A nanobody against a flavodoxin from Eubacteriales

The target was a flavodoxin from Eubacteriales, a member of a family of small electron-transfer proteins.

Target sequence: MNSKKLVVYYSMDGNTKQVAEKIHKATGADIVEIDTVIPYTGTDEEIVKQGEDEVKRKYMPQIKPLQVNLGDYDTIIIGTPTWWYTMSPAILTFITSNDFAGKTVIPFQTHAGWPGHGMKDIKDACKDASVMNEKTIKFSPQQFGLMETSEKELSKWIETLK

Starting nanobody sequence: QVQLVESGGGLVQAGGSLRLSCAASGYISDGGSMGWFRQAPGKEREGVAAMSLWSGDTLYADSVKGRFTISRDKGKNTVYLQMDSLKPEDTATYYCAAMFMLPSGIKLYHWGQGTQVTVSS

This is the structural model for those sequences.
């Protein structure tokens, strides 16, 4: 009996996408990106203020339909960037809009030095799932795309997903 | 043009305290954050503490949580880092920074020249 795995992620700057693609290539898990119906646009100041407001009021932006049936998967690997100490609002929408009972949920969180309480919040939002094997991955605060978590450390964790 | 000027560094014994100050001489976006990074010899620069100028919310590295406190003067562009229960591993150059804390990234847009903190055993 084969366990079927799906990587679901949201990525604004490409860091979370980079990790999700490594998981896909190494494990053969299916992969899908979450997009919001209304994109985040504007100046850096506007994006930061909107993101903080959305996180603090637990706003759930509408997300585009996924092109997969979650019922087909036993394990959901959920990738999020860090938005104001926690998961992105789009990931909150995904988690709260779906039933994970009976599934394994494996969260990973990309961050630039302050992951905050994102893993706790994901676990709390997925109360009826088996949430395990979580990972934080550090990227440079000065250069987007530069992973500071070593390739060796990341590869060791990805091996546990197989 | 904005300049960030750190002060308050020095030599202190383990278990001691220091208070760092960072004064901004110009406009800092109220949608941004101010905070502290540090760099020890042979290590990458790491975030220590940050405060949102918009909300006042604070963020700390795990290694300093419970020992360091970031604060600011009301109505001023000055932030402080109170460092208590100092350990030799806190020895580093401490940099003040103004930044935007974007999703999964930080965009530094001003930073200071740094102030040395040395903690002797």
């Amino acid at each position: 009996m084969n366990s079927k795995k799906l990587v679901v992620y949201y990525s604004m700057d490409g860091n979370t996408k980079q990790v999700a693609e490594k998981i896909h290539k190494a494990t053969g898990a299916d992969i899908v990106e979450i997009d919001t119906v209304i994109p985040y646009t504007g100046t850096d100041e506007e994006i930061v203020k909107q993101g903080e407001d959305e996180v603090k009021r637990k706003y759930m932006p509408q997300i585009k339909p996924l092109q997969v049936n979650l019922g087909d998967y036993d394990t959901i690997i959920i990738g999020t960037p860090t938005w104001w100490y926690t998961m992105s609002p789009a990931i909150l929408t995904f988690i709260t809009s779906n039933d994970f009972a009976g599934k394994t949920v494996i969260p990973f969180q990309t961050h630039a030095g302050w992951p905050g309480h994102g893993m706790k919040d994901i676990k709390d939002a997925c109360k009826d799932a088996s949430v395990m094997n979580e990972k934080t991955i550090k990227f440079s605060p000065q250069q987007f795309g530069l992973m500071e978590t070593s390739e060796k450390e990341l590869s060791k964790w990805i091996e546990t997903l197989k | 043009q904005v300049q960030l000027v750190e002060s308050g560094g020095g030599l202190v014994q383990a278990g001691g305290s220091l208070r760092l100050s960072c004064a901004a001489s110009g406009y800092i976006s109220d949608g941004g954050s101010m905070g502290w990074f540090r760099q020890a010899p042979g290590k990458e620069r790491e975030g220590v503490a940050a405060m949102s100028l918009w909300s006042g919310d604070t963020l700390y590295a795990d290694s300093v949580k419970g020992r360091f406190t970031i604060s600011r003067d009301k109505g001023k562009n000055t932030v402080y880092l109170q460092m208590d229960s100092l350990k030799p591993e806190d020895t580093a150059t401490y940099y003040c920074a103004a930044m935007f804390m974007l999703p999964s990234g930080i965009k530094l847009y001003h930073w200071g020249q740094g102030t040395q903190v040395t903690v002797s055993s």

Residues are numbered sequentially along each chain, without an antibody numbering scheme. The site on the target combined a charged helical stretch, including D44, E45, K49, E52 and K56 around the nonpolar I47 and V48, with loops bearing M12, D13 and the aromatic W83, W84, Y85, W114 and F144. The structures and binding effects described here, however plausible, came from computation and were not measured. Each trial edited the incumbent, the best design up to that point.

The first trial paired G31Y in the binder's CDR1 with F100Y in CDR3, and the variant was predicted to bind more weakly than the starting design. Binder G31 had only grazed target E45, V48 and K49, while F100 had rested against D44, E45 and V48. Both edits added bulk beside the helix, but the variant had no reliable pose to show whether crowding occurred. Neither was kept.

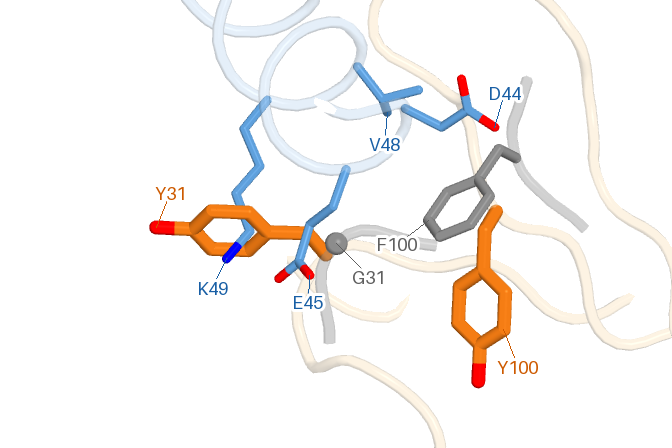
G31Y and F100Y near target D44, E45, V48 and K49, with the variant laid onto the earlier pose; old side chains are gray, new ones orange and target residues blue. The close-ups each come from a single predicted structure, whose polar contacts are dashed; the text follows the consensus of the predictions, so the two can differ.

S104Y, in CDR3, left predicted binding about the same. The binder's serine had hydrogen-bonded to target D13 and made a backbone hydrogen bond with N15. The variant could not be placed with confidence, so this was weak evidence that a ring fitted there. The incumbent stayed.

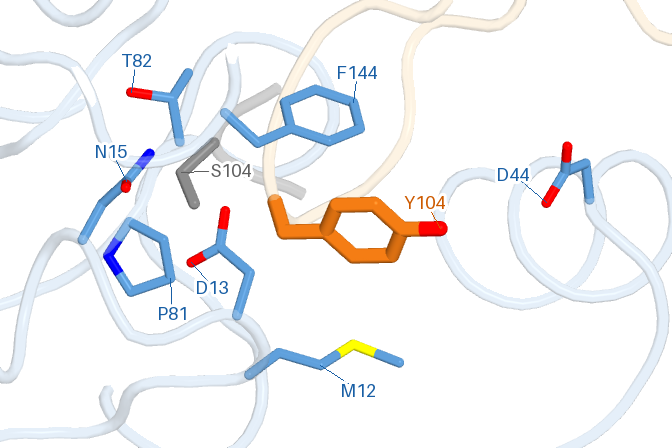
S104Y near target M12, D13, N15 and F144.

With S52T and D57A in CDR2 and L102P in CDR3, the nanobody was predicted to bind more weakly. Binder S52 had touched target W84, and L102 had lain against D44 and V48. Binder D57, although close to the like-charged target E52, had formed a salt bridge with K56, a hydrogen bond with W84 and a contact with Y85. Alanine cannot make those polar bonds, and proline restricts a loop's backbone, but without a dependable pose the cause remained open. All three were dropped.

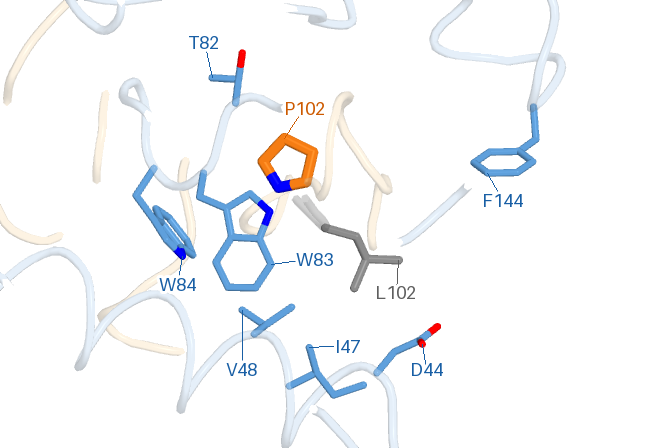
L102P near target D44, I47, V48 and W83.

The combination of W54Y in CDR2 with K107E and L108Y in CDR3 was predicted to bind more tightly. Binder Y54 kept the tryptophan's contacts with target K49 and E52 and added a hydrogen bond to D53, the kind of partner that suits a tyrosine hydroxyl. Binder E107 gave up the lysine's salt bridge to target D44 and lay against A112, while Y108 just reached P141. Nearby, binder P103 gained a backbone hydrogen bond with target W83. No single edit could be credited, and all three entered the incumbent.

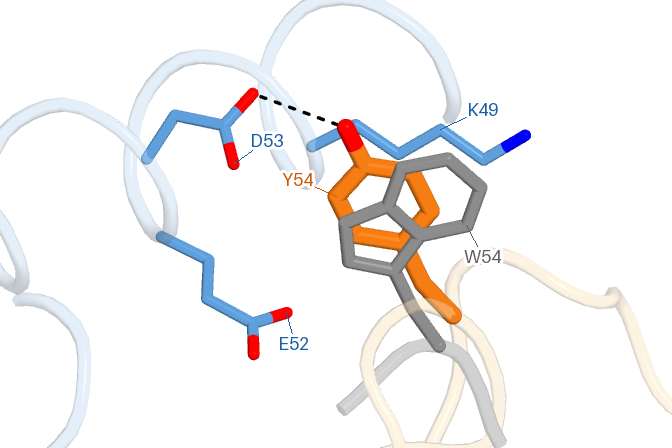
W54Y beside target K49, E52 and D53.

G32S in CDR1 and D57S in CDR2 together gave a design predicted to bind more tightly, and both were carried forward. Binder position 32 had no steady target contact before or after. At position 57, a hydrogen bond to target K56 replaced the salt bridge, and the close approach to the negative E52 disappeared. A neutral hydroxyl may have suited a spot flanked by both charges, although its effect was not separated from that of G32S.

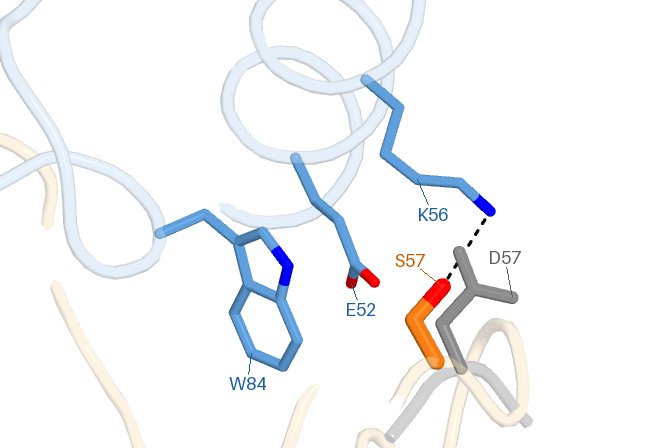
D57S beside target E52, K56 and W84.

A variant carrying S29Y in CDR1, S55T in CDR2 and S104Y in CDR3 was predicted to bind far more weakly. Binder Y29 leaned on target E45 without the serine's hydrogen bond, whereas T55 preserved the bond to E52. Binder Y104 spread over target M12, D13 and F144 and hydrogen-bonded to D44. Meanwhile, binder I106 and Y109 lost their contacts with target F144 and P141, and E107 moved close to the like-charged D44. The new ring may have displaced the rest of CDR3. The incumbent was unchanged.

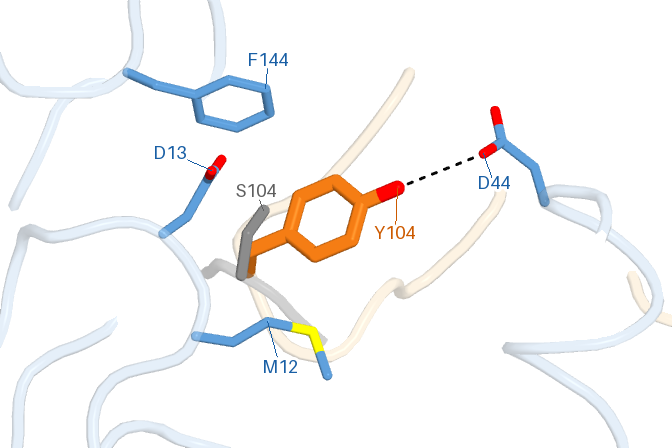
S104Y among target M12, D13, D44 and F144.

G31R, S104P and G105Y were tried together and were also predicted to bind far more weakly. Binder G31 had skimmed the target helix, S104 had touched D13, and G105 had lightly met N15 and A112. Proline followed by tyrosine would limit the shapes open to the CDR3 tip, but no trustworthy pose emerged to test that idea. None was retained.

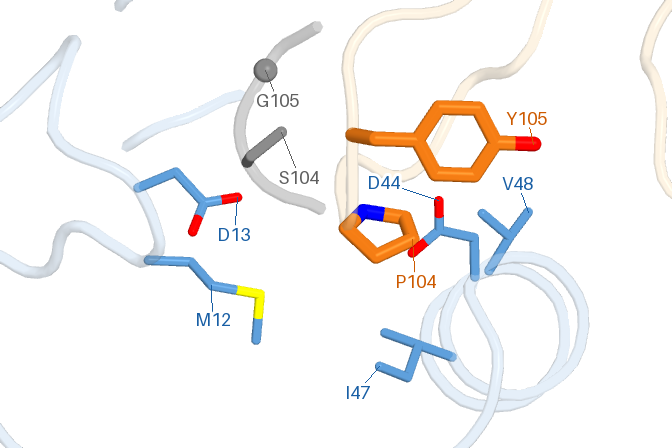
S104P and G105Y near target M12, D13, D44, I47 and V48, with the variant laid onto the earlier pose.

S29Y alone was predicted to bind far more weakly and was discarded. The binder's hydrogen bond to target E45 vanished, and the tyrosine found no steady partner. Farther away, binder F100 and I106 lost contact with target D44 and F144, respectively, and E107 again approached D44. This CDR1 edit thus appeared able to disturb CDR3, so the earlier setback with S29Y, S55T and S104Y need not have come from Y104.

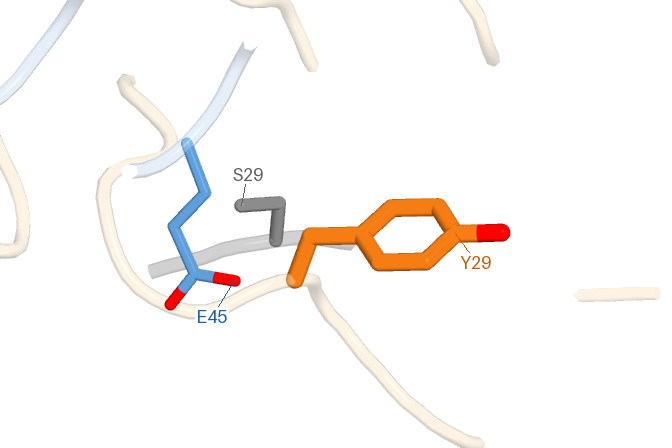
S29Y and target E45.

For G31Y with L102W, the prediction was tighter binding. Binder Y31 made no steady contact. L102 had by then touched only target D44, but W102 reached M12, D44, I47, V48 and F144, its broad ring spanning a largely nonpolar patch between helix and loops. Binder S32 and Y54 also gained contact with target W84. The tryptophan was the likelier contributor, though it was never tested alone. Both edits joined the incumbent, even though binder S29 lost its hydrogen bond to target E45 and D30 its salt bridge to K49.

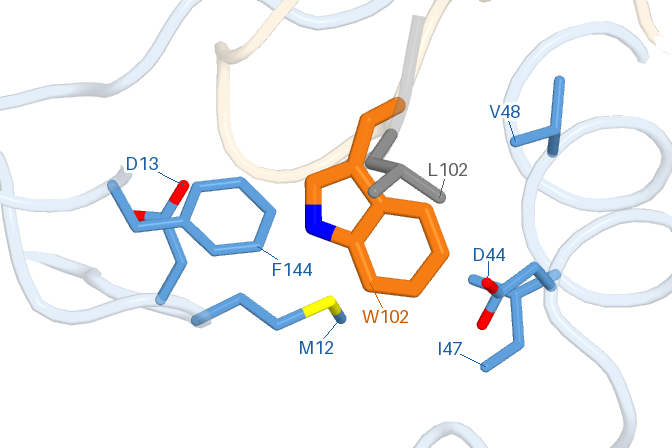
L102W among target M12, D13, D44, I47, V48 and F144.

M101F, in CDR3, was predicted to bind more weakly and was set aside. The binder's methionine and phenylalanine both lay against target W84 and Y85, so the contacts did not explain the difference. A flexible chain may have fitted against those rings better than a rigid ring could.

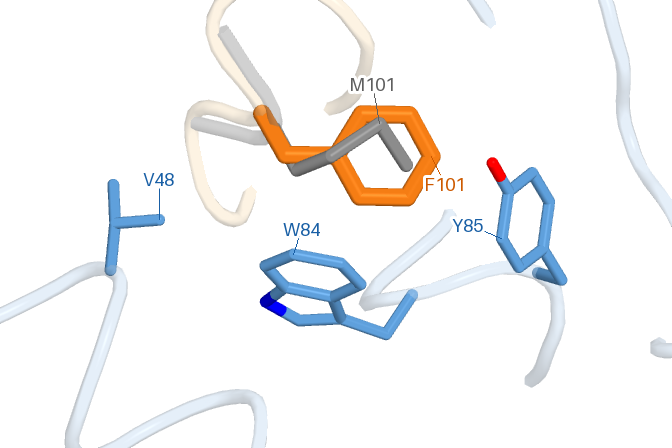
M101F beside target V48, W84 and Y85.

Weaker binding was likewise predicted for S104T with G105Y. Binder S104 had touched target M12 and hydrogen-bonded to D13, whereas T104 scarcely reached D13. Binder G105 had made a backbone-to-backbone hydrogen bond with target T82; Y105 lost it and only brushed P141 and F144. The backbone bond between binder P103 and target W83 also disappeared, suggesting that the bulkier tip could not sit as closely. The incumbent stood.

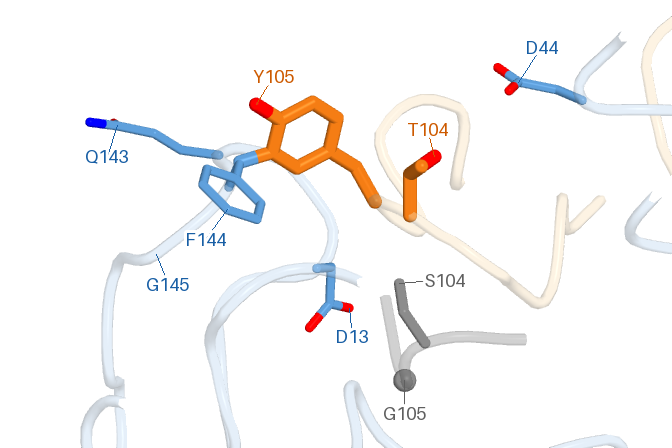
S104T and G105Y near target D13, D44 and F144, with the old binder laid onto the new pose.

The design with S57E was predicted to bind about as tightly as the incumbent, which was retained. The binder's glutamate lay against target K56 in place of the serine's hydrogen bond, without forming a salt bridge. Position 57 apparently tolerated a negative charge, so charge removal alone was an uncertain explanation for the earlier gain with G32S and D57S.

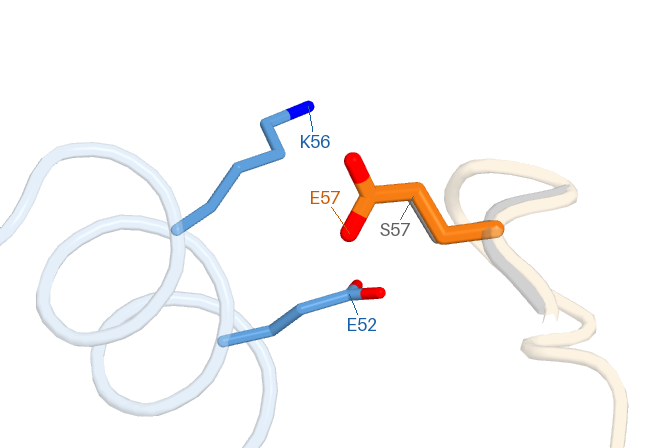
S57E beside target E52 and K56.

S55R, S57T and P103F produced a variant predicted to bind far more weakly. Binder R55 formed a salt bridge with target D53, and T57 traded the hydrogen bond to K56 for bonds to E52. Binder F103 kept the proline's contacts with target M12, I47 and W83 and added V48 and W84, but lost the backbone bond to W83. Binder S104 and Y109 also lost packing against target D13 and P141. The added contacts may not have repaid a disturbed CDR3, though the edits could not be judged separately. All were rejected.

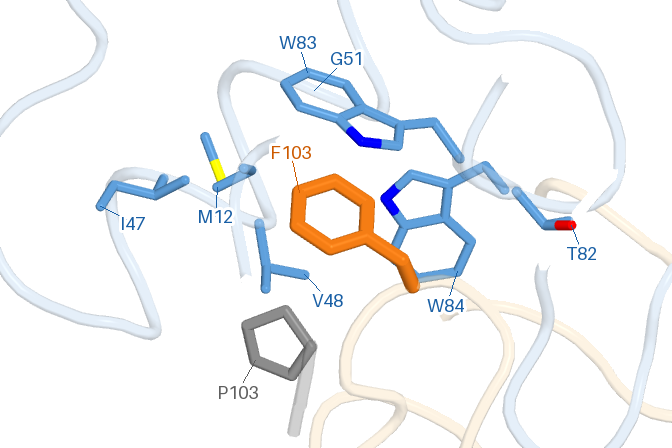
P103F among target M12, I47, V48, W83 and W84, with the old binder laid onto the new pose.

Next came Y54L, S104L and G105K, together predicted to bind far more weakly. Binder Y54 had covered target E45, V48, K49 and W84, while leucine reached only the last two. Binder L104 touched target M12 and I47 but had no hydroxyl for D13. Binder K105 gained a salt bridge to target D44, yet the backbone bonds to T82 and W83 were both lost. The new charge pair seemed a poor exchange for that close fit, and the incumbent remained.

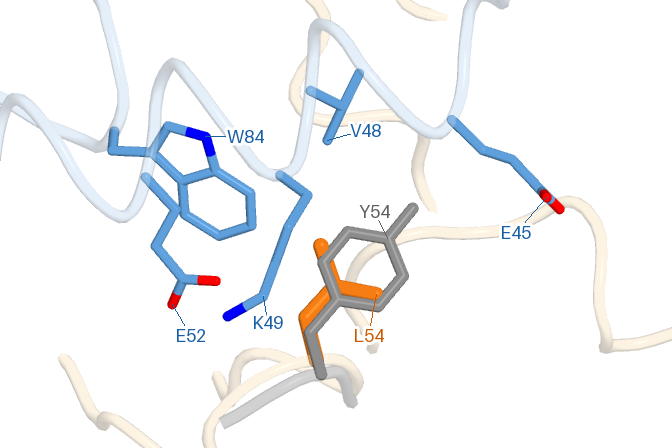
Y54L beside target E45, V48, K49 and W84.

The single CDR2 edit L59N was predicted to bind more tightly and was adopted. The binder's leucine had touched target Y85 and W114, whereas asparagine touched only Y85. The contacts offered no clear reason for the gain. Perhaps a polar amide was better suited to the edge of this aromatic patch.

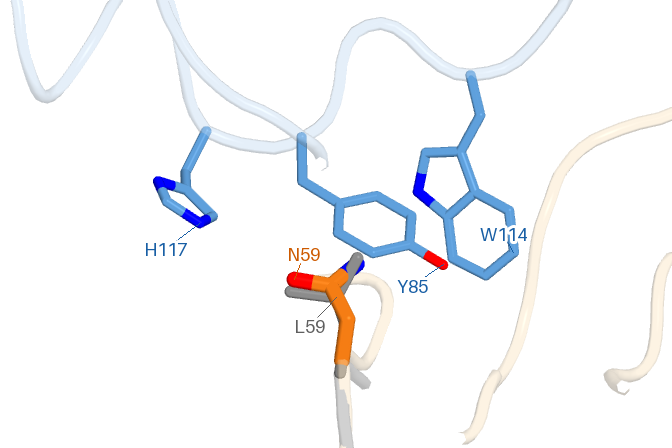
L59N near target Y85, W114 and H117.

M101F, repeated on the new incumbent, was again predicted to bind more weakly. The ring kept the methionine's contacts with target W84 and Y85, but neighboring binder W102 lost a hydrogen bond to target D13. A small shift of the loop was a possible cause, and methionine was kept.

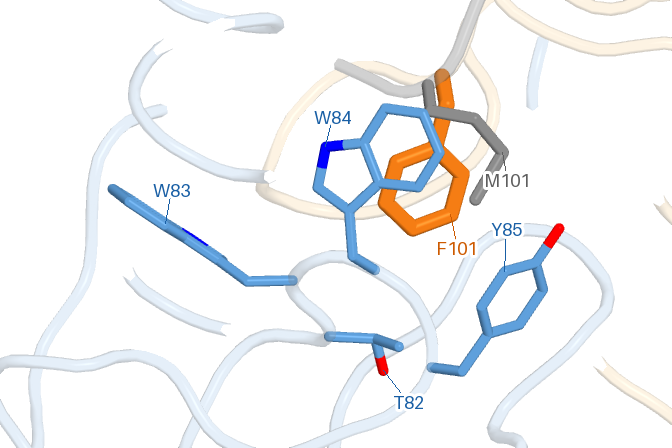
M101F near target W83, W84 and Y85.

Combining the reversal N59L with M99I and M101F in CDR3 gave a design predicted to bind more weakly. Binder L59 regained target W114, I99 lightly met Y85, and F101 added V48 to its contacts. However, binder A50 lost target W114, and F100 lost D44 and V48. The result agreed with the single edits at positions 59 and 101 and revealed little about M99I. None was carried forward.

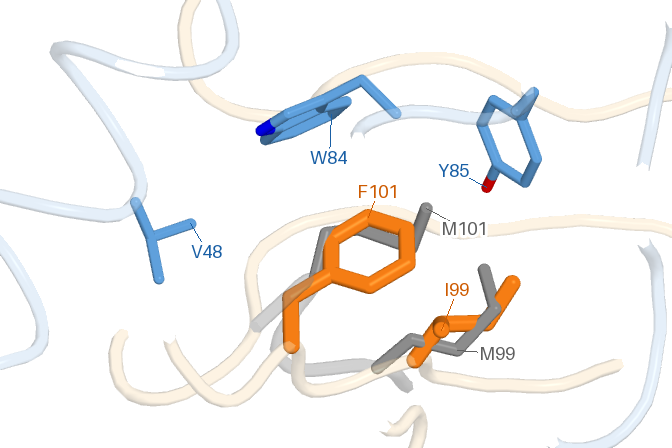
M101F and M99I near target V48, W84 and Y85.

A50V, in CDR2, was predicted to bind far more weakly and was not kept. The binder's alanine had rested on target W114, and valine touched both W114 and Y85. Binder N59 gained a hydrogen bond to target H117, while W102 lost contact with V48. The branched side chain may have been too large for this spot, shifting the nanobody on the target.

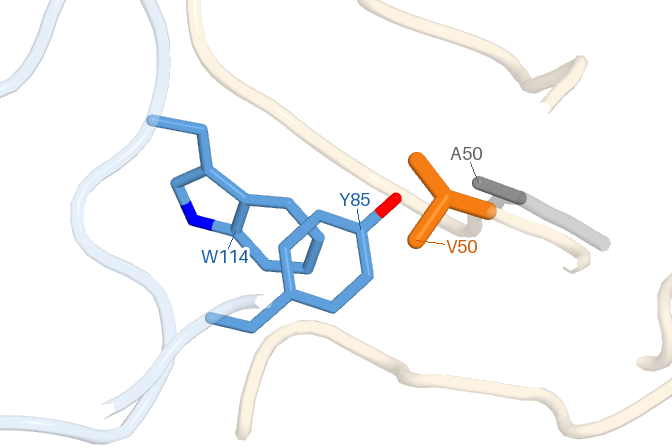
A50V beside target Y85 and W114.

The best design overall was the incumbent established by L59N. It carried G31Y, G32S, W54Y, D57S, L59N, L102W, K107E and L108Y, had a confidently modelled interface, and was predicted to bind far more tightly than the starting nanobody.

Final nanobody sequence: QVQLVESGGGLVQAGGSLRLSCAASGYISDYSSMGWFRQAPGKEREGVAAMSLYSGSTNYADSVKGRFTISRDKGKNTVYLQMDSLKPEDTATYYCAAMFMWPSGIEYYHWGQGTQVTVSS

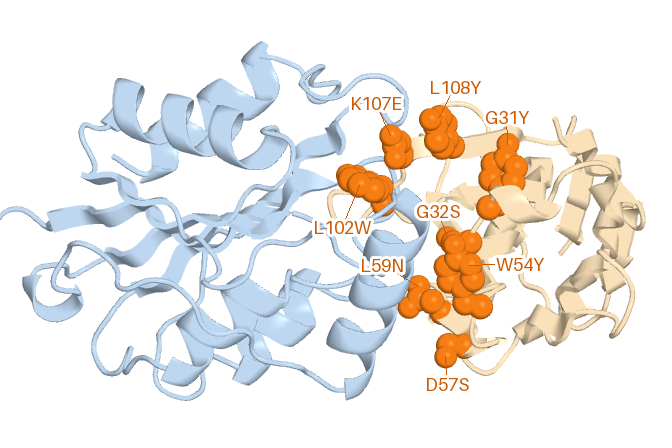
The whole final complex, with the target pale blue, the binder pale orange and side chains that differ from the start as orange spheres.

The predictions favored a CDR3 seated closely between the target's helix and loops. Binder F100 lay along the helix, a flexible methionine at 101 met target W84 and Y85, and a broad aromatic at 102 covered M12, I47, V48 and F144. The compact P103, S104 and G105 then supplied hydrogen bonds to target W83, D13 and T82, respectively. In CDR2, the favored design had a small alanine at 50 against target W114, tyrosine at 54 over V48, K49 and W84, serines at 52 and 55 bonded to E52, a polar residue at 57 facing K56, and asparagine at 59 beside Y85.

The predictions argued most directly against tyrosine at binder position 29, valine at 50, phenylalanine at 101 and leucine at 59. Replacing P103 or G105 also went with weaker predicted binding, though always alongside other edits. Extra contacts and salt bridges were unreliable guides, and the designs that fared best combined nonpolar coverage with an undisturbed CDR3 tip.